# Replacements in a nanobody against a BP74 N-terminal domain-containing protein

The target was a BP74 N-terminal domain-containing protein from Actinomycetes.

Target sequence: MNTRIRVTARIAAFALAGVALAGCSADDDAVPSVATFEIEGQTFKIELDSAELVTHAKQLLAGEEVANIPVGTIVRDDPSVNEPWSWHIDPASLEFADFTTEVCDGLPEYVEDGTLTSDIYCPWLAKITAVEPLK

Starting nanobody, numbered sequentially along the chain: QVQLVESGGGLVQAGGSLRLSCGASGTSKPPYEMGWYRQASGKQRELVASILRDGSTKYADSVKGRFTISRDNAKNTVYLQMNSLKPEDTAVYYCKAAIIINGILDDYWGQGTQVTVSS

Computed backbone of the complex, before any changes:
């Protein structure tokens, strides 16, 4: 048997072909992008600063079962992409989680008025509604 | 596995200083937040100071101007410099860190270190 390493020759065609074809170009993966979320009739926006985050957000938007809670550090007195709120999530801190503690959960208005006392925001019921390039 | 290890507690005379350290191991990313809480005998645990990944800080009013929190993100370590210590600062001091592990954001706590300030 001098098939490539144990028959891996035909298998090499399988594996490499599949992986290589997954190389979707950066056609739709604009960075930075902005994700829009809705929670109980309110909206807020988060800047997405990596291709990994843009891909994750698009998976959520397509209804895939991936970690759905956006988690990040609150920056106050600077709306950034998040008008009309006066705060935003630091894009460098953004991660998605399946589960979080309750102390960071709440509505955007609770962040705005200080009812949410956590410096981390982790809205459990937020649902992504859009992902768009940041011009 | 995440572990928080405090050090630097002990017995000190009023007016003295101590420096507490807490290292977080078992995580690849800096915690979102690290902080110090304290619990005096018969009282509820209370926030002393906290510091975010970006260096932003908060202090309890009772320690403002006397205590300074800082962090070293490369070592995932937080420090509490305690100056002008008073007998009322006597407590067990606990380190806390907010960290995402395997898709779960949770709070992790150290075992505590005793600080005793004598007159």
């Amino acid at each position: 048997m001098n098939t490539r390493i144990r028959v891996t020759a035909r298998i090499a065609a399988f594996a490499l072909a599949g992986v290589a074809l997954a190389g979707c170009s950066a056609d739709d993966d604009a960075v930075p992008s902005v994700a829009t979320f809705e929670i109980e009739g309110q909206t807020f926006k988060i800047e997405l600063d990596s291709a990994e985050l843009v891909t994750h957000a698009k998976q959520l938007l397509a209804g895939e079962e991936v970690a759905n809670i956006p988690v990040g550090t609150i920056v106050r007195d600077d709306p950034s992409v998040n008008e009309p709120w006066s705060w935003h999530i630091d894009p460098a801190s953004l991660e998605f989680a399946d589960f979080t503690t309750e102390v960071c959960d709440g509505l955007p208005e609770y962040v705005e008025d200080g009812t949410l006392t956590s410096d981390i925001y982790c809205p459990w019921l937020a649902k992504i509604t859009a992902v768009e390039p940041l011009k | 596995q995440v572990q928080l290890v405090e050090s630097g507690g002990g017995l000190v005379q009023a007016g003295g200083s101590l420096r507490l350290s807490c290292g977080a191991s078992g995580t690849s990313k800096p915690p979102y937040e690290m902080g110090w809480y304290r619990q005096a005998s018969g009282k509820q645990r209370e926030l002393v100071a906290s510091i975010l990944r970006d260096g932003s800080t908060k202090y309890a009013d009772s320690v403002k101007g006397r205590f300074t929190i800082s962090r070293d993100n490369a070592k995932n370590t937080v420090y509490l410099q305690m100056n002008s210590l008073k007998p009322e600062d006597t407590a067990v001091y606990y380190c806390k860190a907010a960290i995402i592990i395997n898709g779960i954001l949770d709070d992790y706590w150290g075992q505590g270190t005793q600080v005793t300030v004598s007159s």

None of these binders was made or tested, and all structures and binding effects are predictions.

## Step 1: E33D + G103A

With E33D + G103A in place, the binder was predicted to match its parent, the starting design. In CDR1, Asp33 escaped the like-charge encounter between Glu33 and target Asp119. In CDR3, Ala103 kept the glycine's backbone hydrogen bonds to target Asp98 and Phe99 and added packing against Ala97 and Asp98. These apparent gains brought no net benefit, and neither replacement was kept.

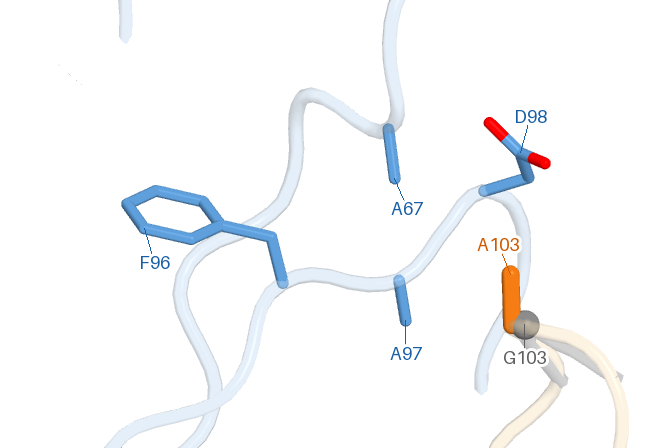
G103A near target Ala97 and Asp98, with the old side chain gray, the new one orange and target residues blue. Dashes in these pictures mark polar contacts in a single prediction; the discussion ignores those that don't recur across predictions.

## Step 2: L105R

Carrying L105R, the binder was predicted to bind far worse than the parent, and it had no reliable pose. Leu105 in CDR3 had rested against target Thr100 while its backbone hydrogen-bonded to Phe99 and Thr101. A long, charged side chain may fit poorly beside this close backbone pairing. Leucine stayed.

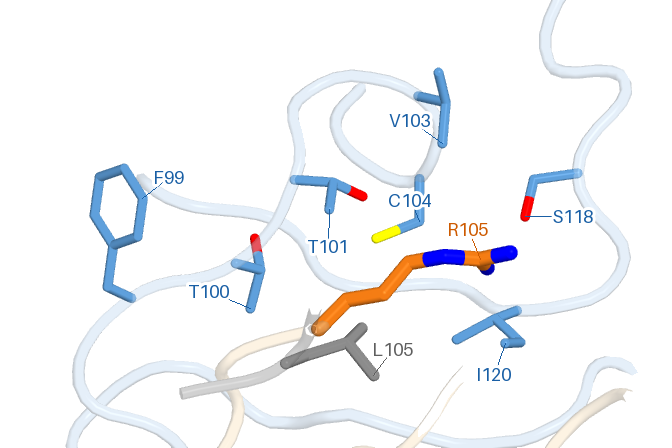
L105R laid onto the parent's pose, near target Phe99, Thr100 and Thr101.

## Step 3: Y32N

Y32N sharply weakened predicted binding and left the pose uncertain. Tyr32 in CDR1 had packed against target Val71, Gly72, Ser93, Glu95 and Ile120, hydrogen-bonding to Glu95 and to the backbone of Val71 and Ser93. The small, polar asparagine probably could not cover this surface, and it was discarded.

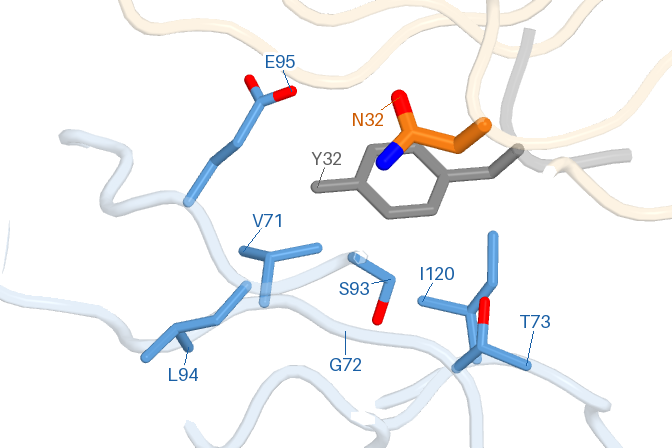
Y32N among target Val71, Ser93, Glu95 and Ile120.

## Step 4: Y32F + I100L

With Y32F + I100L, the binder outperformed the parent in the predictions and took its place. Phe32 gave up the tyrosine's hydrogen bonds but still lay against target Val71, Glu95 and Ile120. In CDR3, Leu100 contacted target Glu95 and Ala97, whereas isoleucine had contacted Val71 and Glu95. Binder Lys29 also stopped packing against Glu95. The tyrosine hydroxyl thus seemed dispensable, although neither replacement could be credited alone.

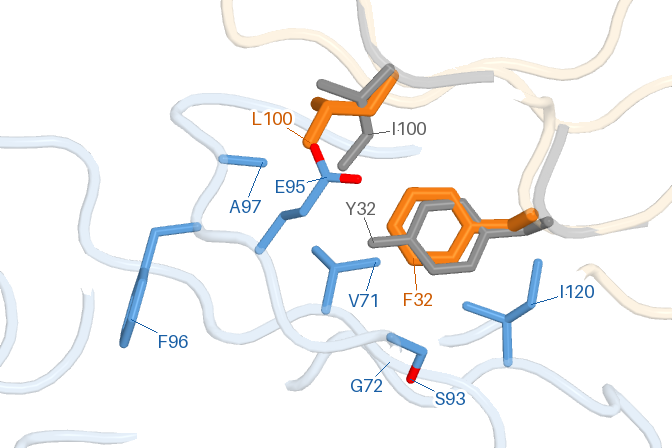
Y32F + I100L beside target Val71, Glu95, Ala97 and Ile120.

## Step 5: A98L

Carrying A98L, the binder was predicted to bind better, and it became the parent. Ala98 in CDR3 had only grazed target Ile120, whereas leucine reached far enough to pack against it. Binder Leu105 also gained contact with target Val71 and Cys122. The larger side chain probably filled a gap and buried more nonpolar surface.

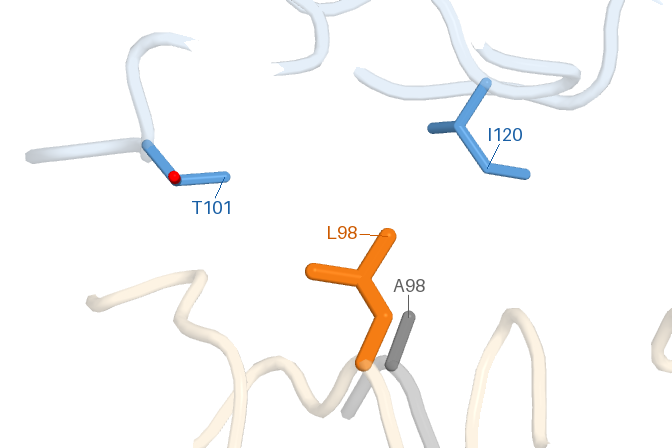
A98L near target Thr101 and Ile120.

## Step 6: S28T + K29A + P30I + G55L

S28T + K29A + P30I + G55L improved predicted binding, and all four were carried forward. None of the new residues, at 28 to 30 in CDR1 and 55 in CDR2, touched the target consistently, and Ala29 forfeited the lysine's salt bridge to target Glu95. The contacts did not explain the gain, though altered loop conformation is one possibility.

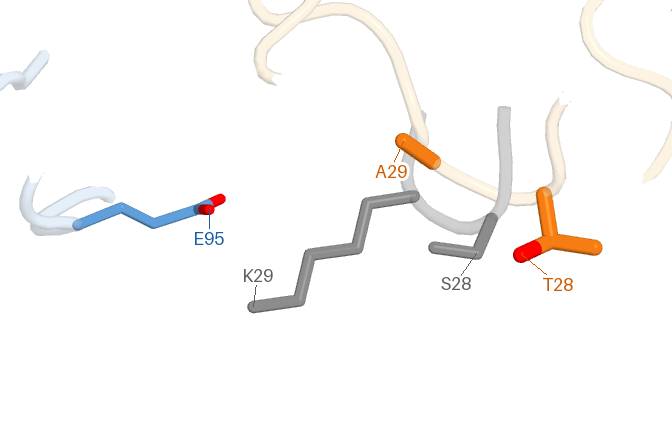
K29A and S28T, shown with target Glu95.

## Step 7: D106P + D107E

With D106P + D107E, the binder was predicted to underperform the parent, which was retained. Both CDR3 aspartates had only brushed target Thr101. Pro106 did the same, and the longer Glu107 packed against Thr101 and Val103, but binder Ile104 lost its packing against target Phe99. That loss may have outweighed the new contacts.

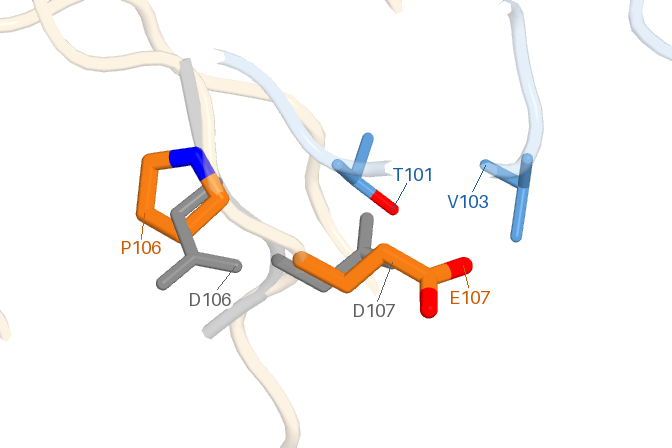
D106P + D107E beside target Thr101 and Val103.

## Step 8: F32V + L52N + G103N + L105R

Carrying F32V + L52N + G103N + L105R, the binder fared far worse in predicted binding and was dropped. No dependable pose emerged. The replacements removed the Phe32 ring, removed CDR2 Leu52 from beside target Asp119, and altered the CDR3 residues that paired with the target backbone. Arg105 had been damaging alone in step 2, but the others may have contributed.

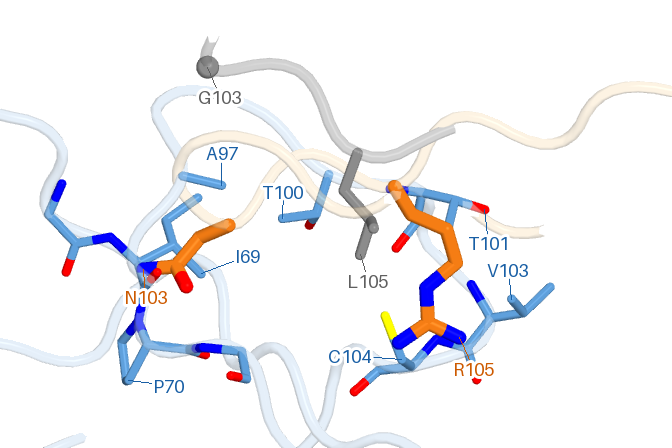
L105R and G103N laid onto the parent's pose, near target Val71, Ala97, Thr100 and Thr101.

## Step 9: F32I + G103K + I104N + L105M

F32I + G103K + I104N + L105M weakened predicted binding and was not kept. Binder Lys103 and Met105 preserved the backbone pairing, with added contacts to target Ala67, Asp98 and Cys122. However, Ile32 held only target Ile120, Asn104 scarcely reached Phe99, and binder Leu98 lost its packing against Ile120. Intact backbone bonds apparently could not offset the thinner hydrophobic packing.

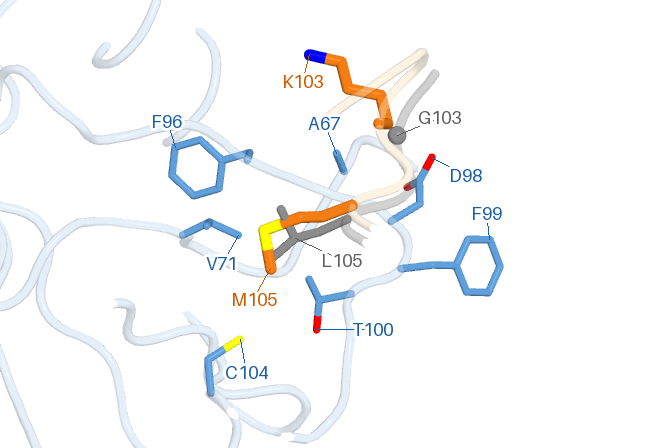
L105M and G103K near target Ala67, Val71, Asp98 and Thr100.

## Step 10: E33T + R53Y + L98V + L100V

With E33T + R53Y + L98V + L100V, the binder fell far below the parent in the predictions, lacked a credible pose and was set aside. Thr33 removed a negative charge near target Asp119, but Tyr53 in CDR2 could not reproduce the arginine's salt bridge to Glu95. The valines shortened side chains that had reached target Ile120, Glu95 and Ala97. Any of these changes could have mattered.

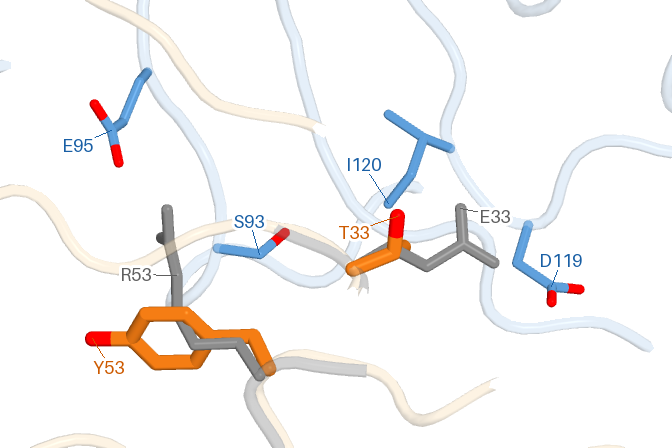
R53Y and E33T laid onto the parent's pose, near target Glu95, Asp119 and Ile120.

## Step 11: L98V + G103H + I104F + L105Y

Carrying L98V + G103H + I104F + L105Y, the binder was expected to bind far worse, and its placement was unreliable. Val98 shortened the side chain facing target Ile120, while three rings entered the CDR3 segment running along target Asp98 to Thr101. Crowding there was plausible, but no single cause was isolated. The parent remained.

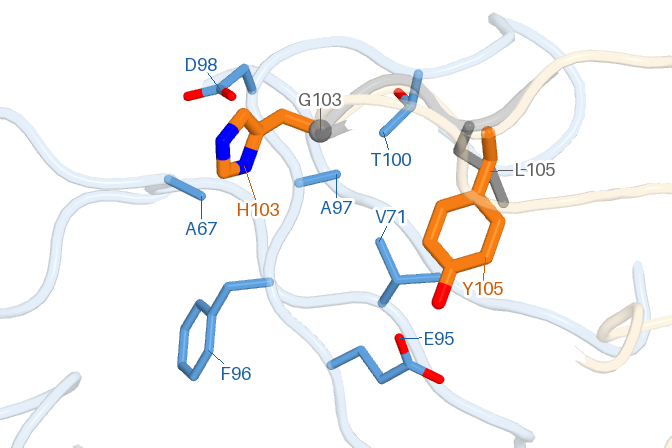
L105Y and G103H laid onto the parent's pose, near target Val71, Ala97, Asp98 and Thr100.

## Step 12: F32M + D107N

F32M + D107N reduced predicted binding, and neither was adopted. Met32 still packed against target Val71 and Ile120 but no longer against Glu95. Binder Asn107 stayed peripheral, just grazing target Thr101 and Val103. A flexible chain may cover less of this patch than a flat ring, although the two effects were not separated.

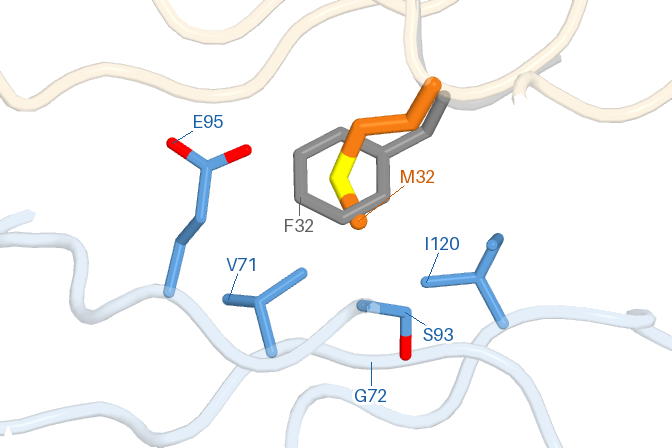
F32M among target Val71, Glu95 and Ile120.

## Step 13: F32S

With F32S, the binder was predicted to underperform the parent, so phenylalanine stayed. Serine lost target Val71 and made only glancing contact with Glu95 and Ile120. This single replacement supported the inference that binder position 32 benefits from a broad packing surface.

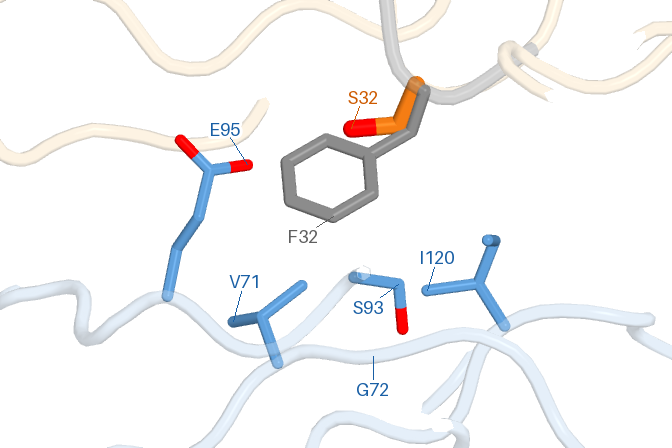
F32S near target Val71, Glu95 and Ile120.

## Step 14: L55G + I101V

Carrying L55G + I101V, the binder was predicted to bind like the parent, which remained unchanged. Neither position 55 in CDR2 nor 101 in CDR3 had lasting target contact before or after. Restoring glycine at no apparent cost suggested that Leu55 had contributed little in step 6.

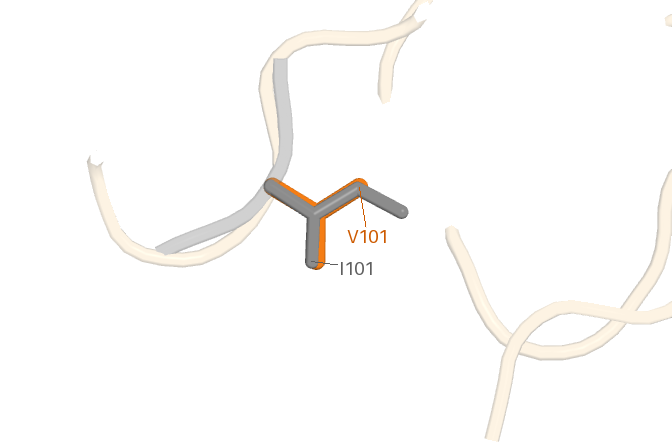
I101V, with no target residue close enough to be drawn.

## Step 15: L52H

L52H greatly weakened predicted binding and was rejected. Like leucine, binder His52 packed against target Asp119, and it even added a hydrogen bond to it. These contacts did not account for the loss. Burying a rigid, polar ring may have cost more than the bond returned.

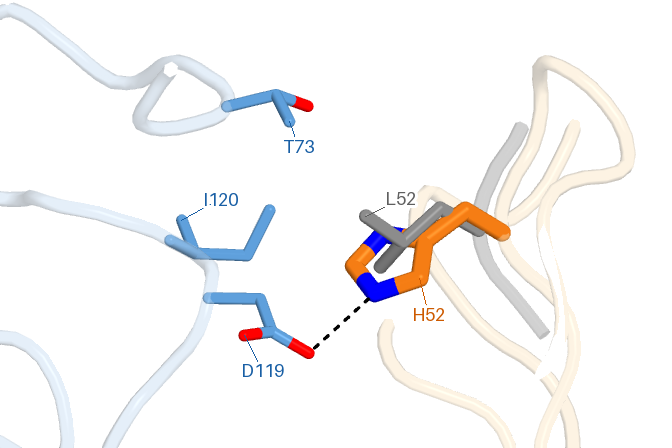
L52H near target Thr73, Asp119 and Ile120.

## Step 16: G103R

With G103R, the binder matched the parent in predicted binding and was not carried forward. Arg103 kept the glycine's backbone bonds, packed against target Ala67 and Asp98, and formed a salt bridge to Asp98. Meanwhile, binder Leu105 lost its backbone bond to target Thr101, so gain and loss may have cancelled.

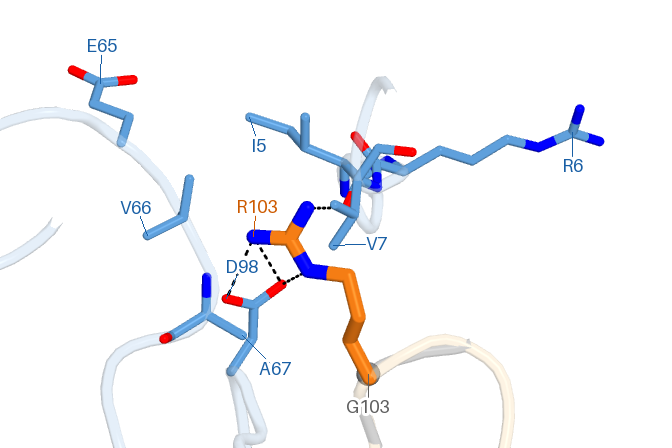
G103R near target Ala67 and Asp98.

## The best design

The best design came from step 6 and carried S28T + K29A + P30I + Y32F + G55L + A98L + I100L. It was predicted to bind far better than the starting nanobody, with a confidently modelled interface.

Final sequence: QVQLVESGGGLVQAGGSLRLSCGASGTTAIPFEMGWYRQASGKQRELVASILRDLSTKYADSVKGRFTISRDNAKNTVYLQMNSLKPEDTAVYYCKALILINGILDDYWGQGTQVTVSS

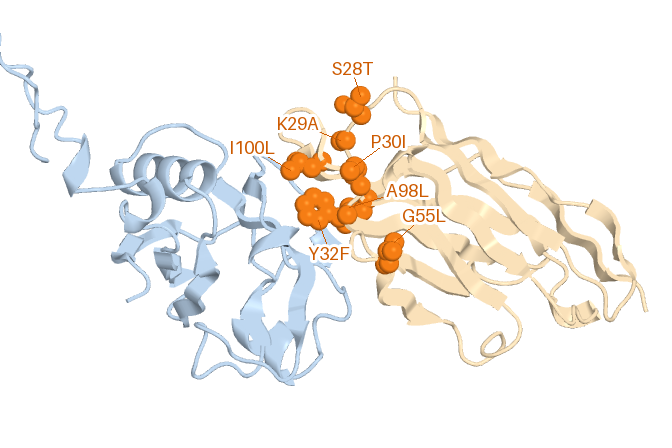
The final complex, with the target pale blue, the binder pale orange and side chains that differ from the start as orange spheres.

## What the predictions favored for this target

The predictions favored hydrophobic coverage of target Val71, Ala97, Ile120 and the side chain of Glu95. This came from an aromatic ring at binder position 32 and leucines at 98 and 100. Every design with a nonaromatic residue at 32 lost ground.

They also favored backbone pairing of binder residues 103 and 105 with target Asp98, Phe99 and Thr101, supported by the aliphatic Ile104 and Leu105. Glycine sufficed at 103, where arginine was tolerated without benefit. In CDR2, Leu52 lay against target Asp119, while the positive Arg53 and Lys58 paired with Glu95 and Asp119, respectively, although neither salt bridge was tested alone.

The clearest choices to avoid were small polar residues at binder position 32, histidine at 52 and arginine at 105. Across these steps, preserving nonpolar packing and backbone pairing served predicted binding better than adding a side-chain hydrogen bond or salt bridge.